# Antibody mutations against a Rhodobacterales DUF5333 protein

A tyrosine on a helix, one turn from a lysine, marked this site on the DUF5333 domain-containing protein from Rhodobacterales. Every structure here was modeled, and every binding effect is a prediction, not a measurement.

Target sequence: MFKINSTNRLRHAGFGFAILAGLCVGTANASVHGGLSTHKEINEGLTVIAAGEMIQDKCNSITPRMIRAYSFAKSLESMAHQAGYNDKQIEEFVEDKKEKARVKDAARAYLISKGLDPKRAESYCEVGLYEIERNSQIGVLLKAK

Starting antibody Fv: VH: QVQLQESGPGLVKPSETLSLTCTVSGFPVSKALWHWVRQAPGKGLEWLGVINRAGRTVYNTPFTSRLTISVDTSKNQFSLKLSSVTAADTAVYYCARQLLSGLDHWGQGTLVTVSS VL: EIVLTQSPDFQSVTPKEKVTITCRASQSVVIFLHWYQQKPDQSPKLLIKHISELMSGIPSRFSGSGSGTDFTLTINSLEAEDAATYYCQQDFSFPYTFGQGTKLEIK

Predicted structure:
């Protein structure tokens, strides 16, 4: 169970879902992304984004709050730069297939713990509405249509 | 490798709707943020708006009532419609890509003239 | 809305000299300030991301500096091919905004 329970990390986040949704291309240096692979706050934030993307992709009645999602992603990008990584290093990390798979697996595990059944498309909407209604870290980035 | 190309009518009558399409090759539209930016002759760059893969948009404030940006992932295209145009809308219109930060790829631009 | 104000609007410059262009934001953009070059009759080209990070293929004579609200683009030894209009742009918050541009010409 990963720890995405701090509301302070979600207040001012704003990075479009396109970063995770669009970055399925090949891996660069899979073995070393330095502290990015082990940076707790960044990886927890990426997991929140990935979970929101899974809900958005499978549930037609839920849509992203683009301004909030954009601000959240910008806060993660800023953390990476403050940790000393340049844009190329950050892009290679978020585009890395192994890192993306790890983050997606964590997101899926979280959603399953909240009642997701990956074989039932409507369960994505059920979990997404639950996250929205309780204002979870994921829910604050989403909106019911 | 990634290429963006604007297309559409170069002449639009006042009060009608300006309609443009950006065709993207070498990169799927579902994997980035997509922008429209315009430049009136002899003037600076003006950001119009952005769309994501889910069809969510943010428009620049002056255009919220007239601007529609849409995306068609099956054609790998996104488009712009600007209604009720006047001569002030005469400009070169650019489409552009954003991965993380910055508009890192631009189309060649297409001049749209609003004239009777 | 975050207003970006560039200075100067126009500069006529001798080759090999140092050129400095400034961009001031009406409120902090943190690190989300980028520079573009636009040559006559061409599309803008991203030069620098995040204040100081040069894009691939951009000559090392270009550099960026600053923080928060005050930013500088520097060309350390101007070449003739650098004659262009330069724009700063922020993507920290919506709406995205550009500076009004700085046109450089060769004397």
């Amino acid at each position: 169970m990963f720890k995405i329970n701090s509301t302070n990390r979600l207040r001012h986040a704003g990075f479009g879902f396109a970063i995770l949704a669009g970055l399925c291309v090949g891996t660069a240096n899979a073995s070393v992304h330095g502290g990015l692979s082990t940076h707790k706050e960044i990886n927890e934030g990426l997991t929140v984004i990935a979970a929101g993307e899974m809900i958005q992709d499978k549930c037609n009645s839920i849509t992203p709050r683009m301004i909030r999602a954009y601000s959240f992603a910008k806060s993660l990008e800023s953390m990476a730069h403050q940790a000393g990584y340049n844009d190329k290093q950050i892009e290679e990390f978020v585009e890395d297939k192994k890192e993306k798979a790890r983050v997606k697996d964590a997101a899926r595990a979280y959603l399953i713990s909240k009642g997701l059944d990956p074989k039932r498309a409507e369960s994505y909407c059920e979990v997404g509405l639950y996250e929205i209604e309780r204002n979870s870290q994921i829910g604050v980035l989403l909106k019911a249509k | 490798q990634v290429q963006l190309q604007e297309s559409g009518p170069g002449l639009v009558k006042p009060s009608e709707t300006l309609s443009l399409t950006c065709t993207v090759s070498g990169f799927p539209v579902s994997k980035a943020l997509w922008h429209w930016v315009r430049q009136a002759p002899g003037k600076g760059l003006e950001w119009l708006g952005v769309i994501n893969r889910a069809g969510r948009t943010v428009y620049n404030t002056p255009f919220t009532s007239r601007l529609t940006i849409s995306v068609d992932t099956s054609k790998n295209q996104f488009s712009l419609k600007l209604s009720s145009v006047t001569a002030a809308d005469t400009a070169v219109y650019y489409c552009a890509r954003q991965l993380l930060s910055g508009l890192d790829h631009w189309g060649q631009g297409t001049l749209v003239t609003v004239s009777s | 809305e975050i207003v970006l104000t560039q200075s100067p609007d126009f500069q006529s410059v001798t080759p090999k000299e140092k050129v400095t262009i400034t961009c001031r934001a009406s409120q902090s953009v943190v690190i989300f300030l980028h520079w573009y070059q636009q040559k006559p009759d061409q599309s803008p080209k991203l030069l620098i991301k995040h204040i100081s990070e040069l894009m691939s293929g951009i000559p090392s004579r270009f550099s960026g500096s600053g923080s928060g609200t005050d930013f500088t683009l520097t060309i350390n030894s101007l070449e003739a091919e650098d004659a262009a209009t330069y724009y700063c742009q922020q993507d920290f918050s919506f709406p995205y905004t550009f500076g009004q541009g700085t046109k450089l010409e060769i004397k």

Numbering is sequential along each chain. Each design was built on and compared with the reference, the best design so far, beginning with this Fv.

## Heavy-chain Asn52Asp + Leu99Arg

The Asn52Asp + Leu99Arg mutant was classified as roughly neutral for predicted affinity. Asn52 had grazed target Met66, whereas Asp52 lay against target Phe15. Position 99 traded faint contacts with target Ile19 and Glu95 for packing against Leu23. Apparently little was lost or gained, and the reference stayed.

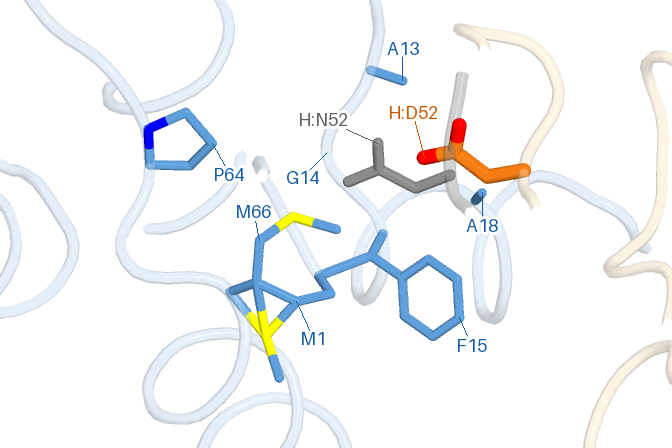
Heavy-chain Asn52Asp, old side chain gray and new orange, with target residues including Phe15 and Met66 in blue. Dashes in these pictures mark polar contacts in a single prediction; the text follows the consensus of the predictions, so the two can differ.

## Heavy-chain Arg53Gln + Ser101Arg

Under Arg53Gln + Ser101Arg, predicted affinity moved sharply downward. Arg53 had formed a salt bridge with target Asp57, and Ser101 had hydrogen-bonded to target Lys74 and Glu77. The mutant could not be placed reliably; either the lost charge at 53 or the added bulk at 101 might be responsible.

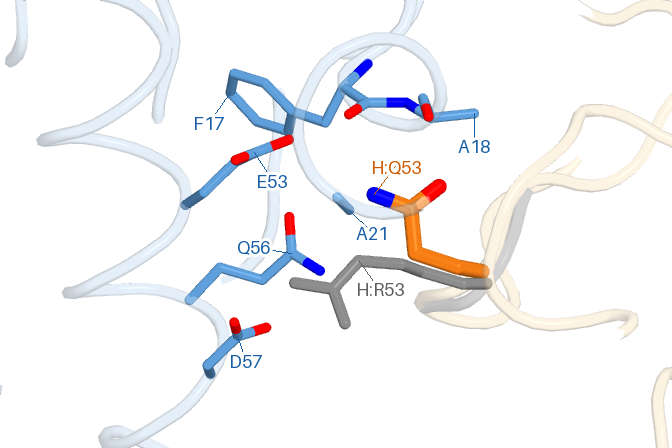
Heavy-chain Arg53Gln, overlaid on the reference pose, near target Gln56 and Asp57.

## Heavy-chain Ser30Arg + Ser101Thr

What Ser30Arg + Ser101Thr did, basically, was greatly reduce predicted binding. No dependable pose emerged. Ser30 had lacked a steady target contact, so suspicion fell on position 101. Threonine retains a hydroxyl, but its extra methyl may not fit beside target Lys74 and Glu77.

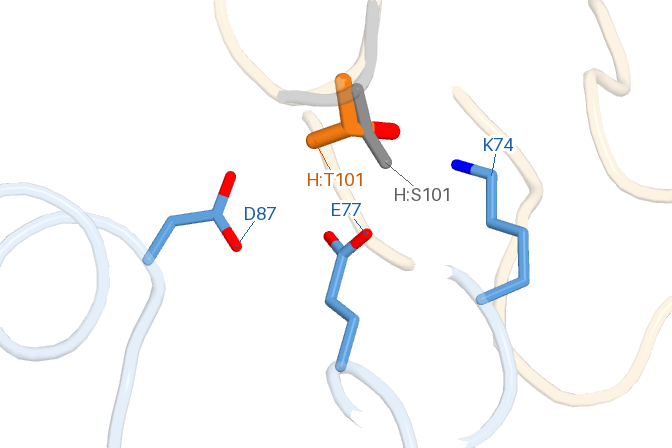
Heavy-chain Ser101Thr, overlaid on the reference pose, near target Lys74, Glu77 and Asp87.

## Light-chain Val30Asp + Phe92Val

Predicted affinity after Val30Asp + Phe92Val stood above that of the reference. Val30 had only brushed target Ser78, whereas Asp30 hydrogen-bonded to it, a natural pairing of carboxylate and hydroxyl. Position 92 stayed marginal to target Tyr70 and Lys74. The binder shifted, adding a hydrogen bond from heavy-chain Arg56 to target Thr63. Both bonds may have helped, and this design became the reference.

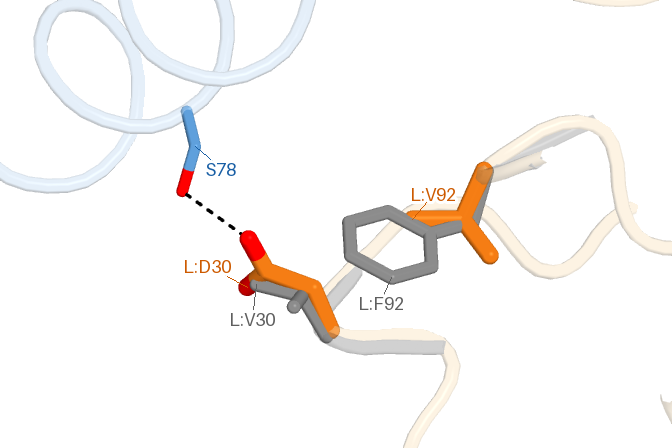
Light-chain Val30Asp + Phe92Val with target Ser78, the old binder overlaid on the new pose.

## Heavy-chain Arg56Phe + light-chain Phe32Tyr

The Arg56Phe + Phe32Tyr mutant was classified as strongly affinity-reducing in the model. Phe56 packed against target Gln56, Thr63 and Pro64 but lost arginine's Thr63 hydrogen bond and Met66 contact. Tyr32 preserved packing against target Lys74, Glu77 and Ser78 and added hydrogen bonding to the target backbone. Those extra bonds were evidently no guarantee of improvement.

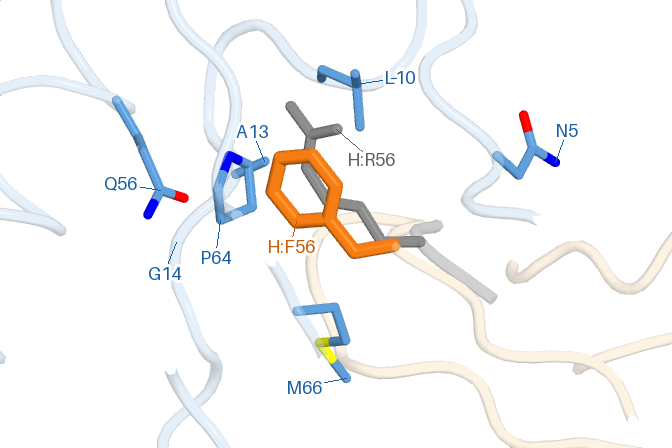
Heavy-chain Arg56Phe near target Gln56, Pro64 and Met66.

## Heavy-chain Leu33Thr + Ser101Asn

Under Leu33Thr + Ser101Asn, computed affinity fell steeply. Leu33 had rested against target Ile19, a hydrophobic pairing less suited to threonine, and asparagine may have been too long to reproduce serine's bonds to target Lys74 and Glu77. Without a trustworthy pose, both explanations remained tentative.

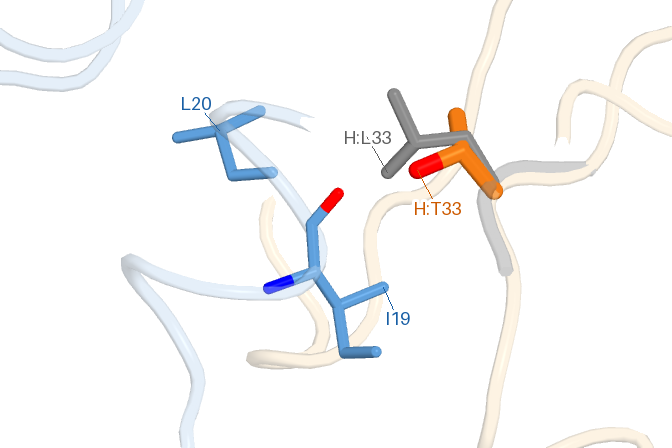
Heavy-chain Leu33Thr, overlaid on the reference pose, near target Ile19 and Leu20.

## Heavy-chain Asn52Asp + light-chain Phe94Leu

What Asn52Asp + Phe94Leu did was boost predicted binding. Local contacts did not explain it: position 52 still grazed target Met66, and position 94 still packed against target Tyr70. As the binder shifted, heavy-chain Arg53 gained a salt bridge to target Glu95 and heavy-chain Leu100 reached target Glu77, while heavy-chain Arg56 released target Thr63 and Pro64. Both mutations were carried forward.

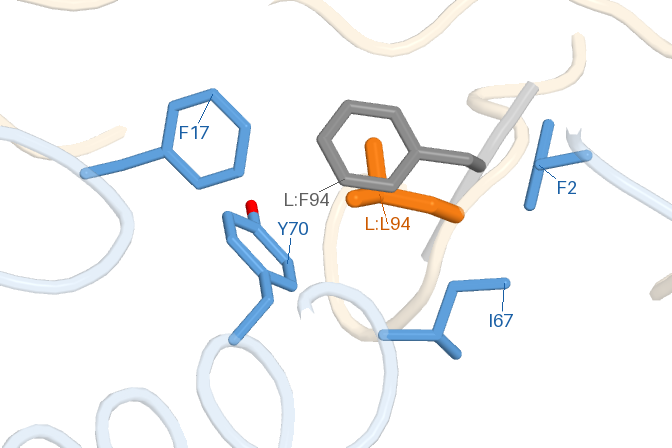
Light-chain Phe94Leu near target Ile67 and Tyr70.

## Heavy-chain Arg56Gln + Leu100His

Modeled affinity after Arg56Gln + Leu100His stood below that of the reference. Leu100 had packed against target Glu77, Asp87, Ile90 and Glu91; in a different pose, His100 met target Met1 instead. Position 56 exchanged packing against target Met66 for a hydrogen bond to Arg65. Polar histidine may have been a poor substitute for leucine's hydrocarbon surface.

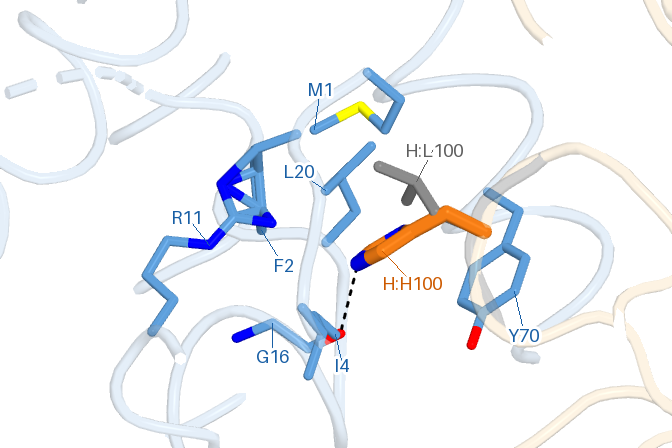
Heavy-chain Leu100His near target Met1 and Phe2, the old binder overlaid on the new pose.

## Heavy-chain Val50Trp + Ala54Gln

The Val50Trp + Ala54Gln mutant was predicted to be about affinity-neutral. Trp50 reached target Met66, where valine had made no steady contact, and position 54 went from skimming target Gly14 to skimming Glu53. The pose shifted and heavy-chain Leu100 lost target Glu91, perhaps offsetting the new packing. Neither mutation was kept.

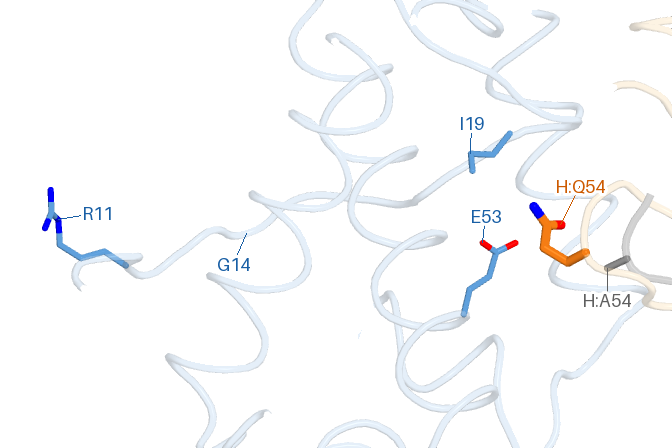
Heavy-chain Ala54Gln near target Gly14 and Glu53.

## Light-chain Asp30Thr + Leu94Tyr

Under Asp30Thr + Leu94Tyr, expected affinity moved far downward. Asp30 had hydrogen-bonded to target Ser78, and Leu94 had lain against target Tyr70. Threonine might miss that bond, or tyrosine might crowd the target ring, but the mutant's placement was too uncertain to tell.

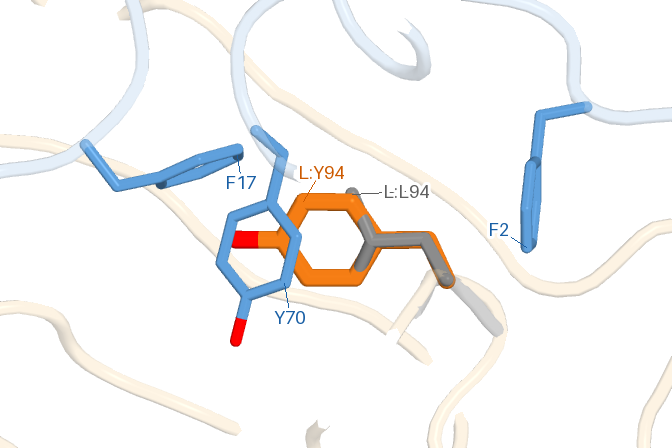
Light-chain Leu94Tyr, overlaid on the reference pose, near target Phe2, Phe17 and Tyr70.

## Heavy-chain Leu99His + light-chain Asp91Trp

What Leu99His + Asp91Trp did was severely weaken predicted binding. Leu99 had packed against target Glu91, while Asp91 had made a salt bridge with target Lys74 and a backbone hydrogen bond with target Tyr70. No reliable pose resulted, but replacing the lysine's charge partner with a bulky neutral ring was a plausible cause.

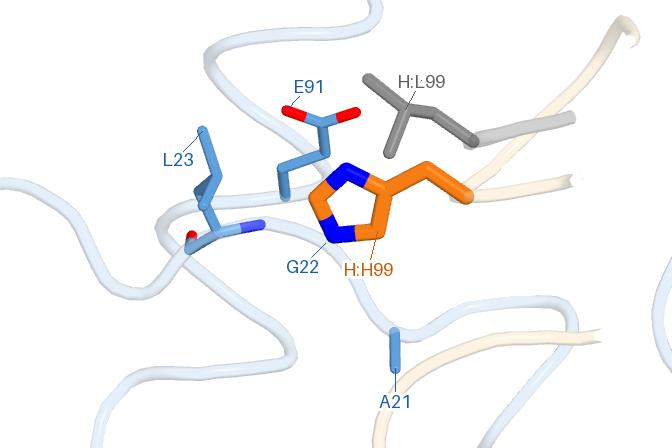
Heavy-chain Leu99His near target Leu23 and Glu91.

## Heavy-chain Ala54His + light-chain Phe32Tyr

Computed affinity after Ala54His + Phe32Tyr stood below the reference's. His54 lost alanine's faint contact with target Gly14. Tyr32 again kept its packing and bonded to the target backbone. Heavy-chain Leu100 gained a backbone hydrogen bond with target Lys74, but light-chain Asp91 lost its salt bridge to that lysine, possibly the costlier change.

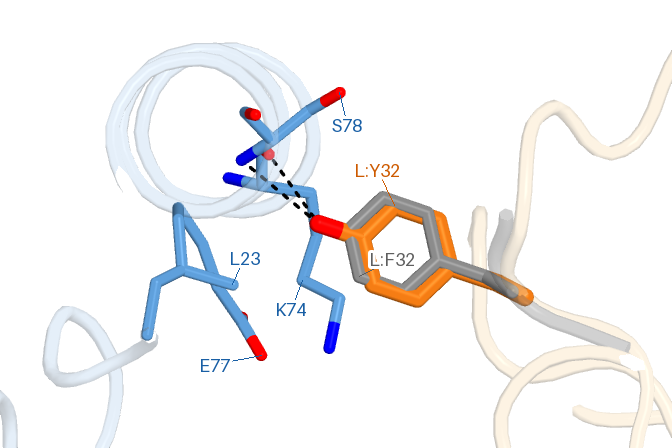
Light-chain Phe32Tyr near target Lys74, Glu77 and Ser78.

## Heavy-chain Arg56Gly + Leu99Arg

The Arg56Gly + Leu99Arg mutant was predicted to be affinity-reducing. The binder sat differently: Gly56 merely grazed target Ile67, and Arg99 made a backbone hydrogen bond with target Tyr70. Their former packing against target Met66 and Glu91, respectively, was gone. Since Leu99Arg had been tolerated in an earlier pairing, losing Arg56 seemed the likelier cause.

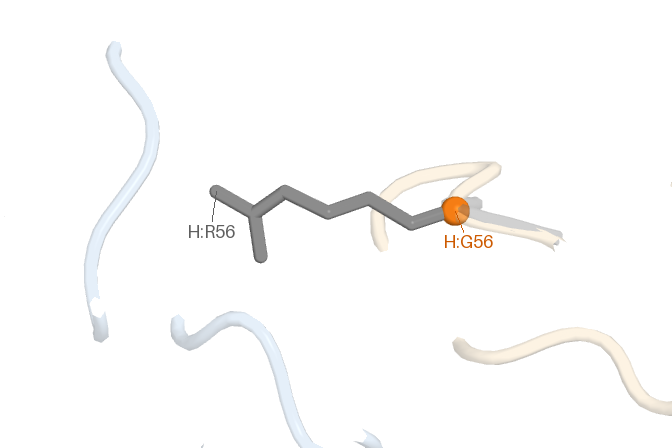
Heavy-chain Arg56Gly, the old binder overlaid on the new pose, with no target residue near enough to draw.

## Light-chain Val92Ile + Tyr96Leu

Under Val92Ile + Tyr96Leu, predicted affinity moved upward. Position 92 still only brushed target Tyr70, Ser71 and Lys74. Tyr96 had hydrogen-bonded to and packed against target Tyr70, whereas Leu96 scarcely reached it.

The smaller side chain may have let the binder resettle. In the shifted pose, heavy-chain Leu33 met target Tyr70, heavy-chain Arg56 regained target Pro64, and heavy-chain Lys31 replaced Arg53 as the salt-bridge partner of target Glu95, although heavy-chain Leu100 left target Glu77. This design became the reference.

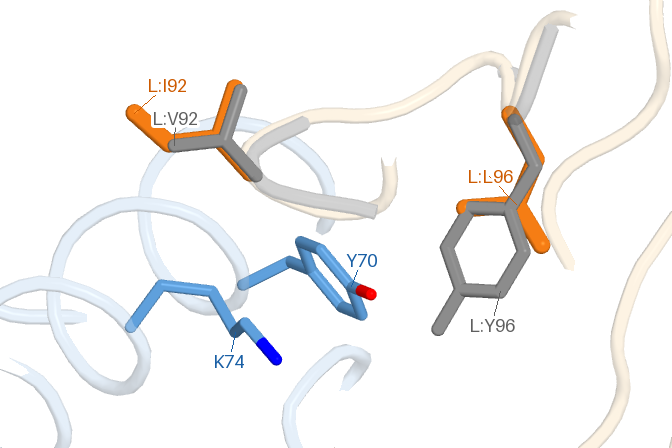
Light-chain Val92Ile + Tyr96Leu near target Tyr70 and Lys74.

## Heavy-chain Gln98Asp + Leu100Asn

What Gln98Asp + Leu100Asn did, basically, was cut predicted binding drastically. Gln98 had packed against and hydrogen-bonded to target Tyr70, which the shorter aspartate hardly touched. Position 100 abandoned target Lys74, Asp87, Ile90 and Glu91 for Leu23. The binder shifted, and heavy-chain Leu33, Leu99 and Ser101 also lost contacts, apparently outweighing gains such as a salt bridge from heavy-chain Arg56 to target Asp57.

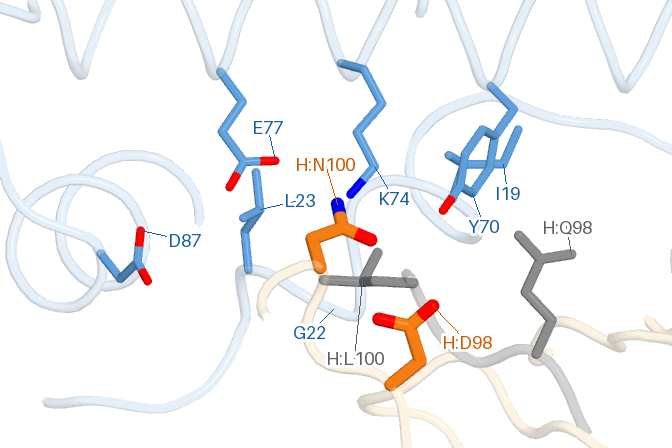
Heavy-chain Gln98Asp + Leu100Asn near target Leu23, Tyr70 and Lys74.

## What the predictions favored

The best design came from the Val92Ile + Tyr96Leu step and far exceeded the start in predicted binding. Relative to the start, it carried heavy-chain Asn52Asp and light-chain Val30Asp + Phe92Ile + Phe94Leu + Tyr96Leu.

Final sequence: VH: QVQLQESGPGLVKPSETLSLTCTVSGFPVSKALWHWVRQAPGKGLEWLGVIDRAGRTVYNTPFTSRLTISVDTSKNQFSLKLSSVTAADTAVYYCARQLLSGLDHWGQGTLVTVSS VL: EIVLTQSPDFQSVTPKEKVTITCRASQSVDIFLHWYQQKPDQSPKLLIKHISELMSGIPSRFSGSGSGTDFTLTINSLEAEDAATYYCQQDISLPLTFGQGTKLEIK

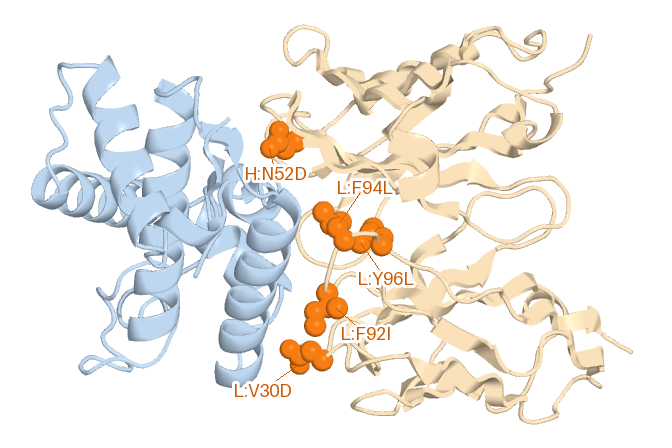
The final complex, target pale blue and binder pale orange, with side chains that differ from the start as orange spheres.

Because mutations came in pairs, preferences at single positions remained inferences. Around target Tyr70, the predictions favored a hydrogen-bonding glutamine at heavy-chain 98 and leucines at heavy-chain 33 and light-chain 94, with aliphatic residues nearby at light-chain 92 and 96. Along target Lys74, Glu77 and Ser78, they favored a small serine at heavy-chain 101, aspartates at light-chain 30 and 91, and phenylalanine at light-chain 32. Heavy-chain Leu100 supplied hydrophobic packing around target Ile90, and heavy-chain Arg56 offered length and a polar tip near target Gln56, Pro64 and Met66.

The predictions argued against enlarging heavy-chain Ser101, replacing heavy-chain Arg56, making heavy-chain Leu100 polar, swapping light-chain Asp91 for a bulky ring, or placing tyrosine at light-chain 32 or 94.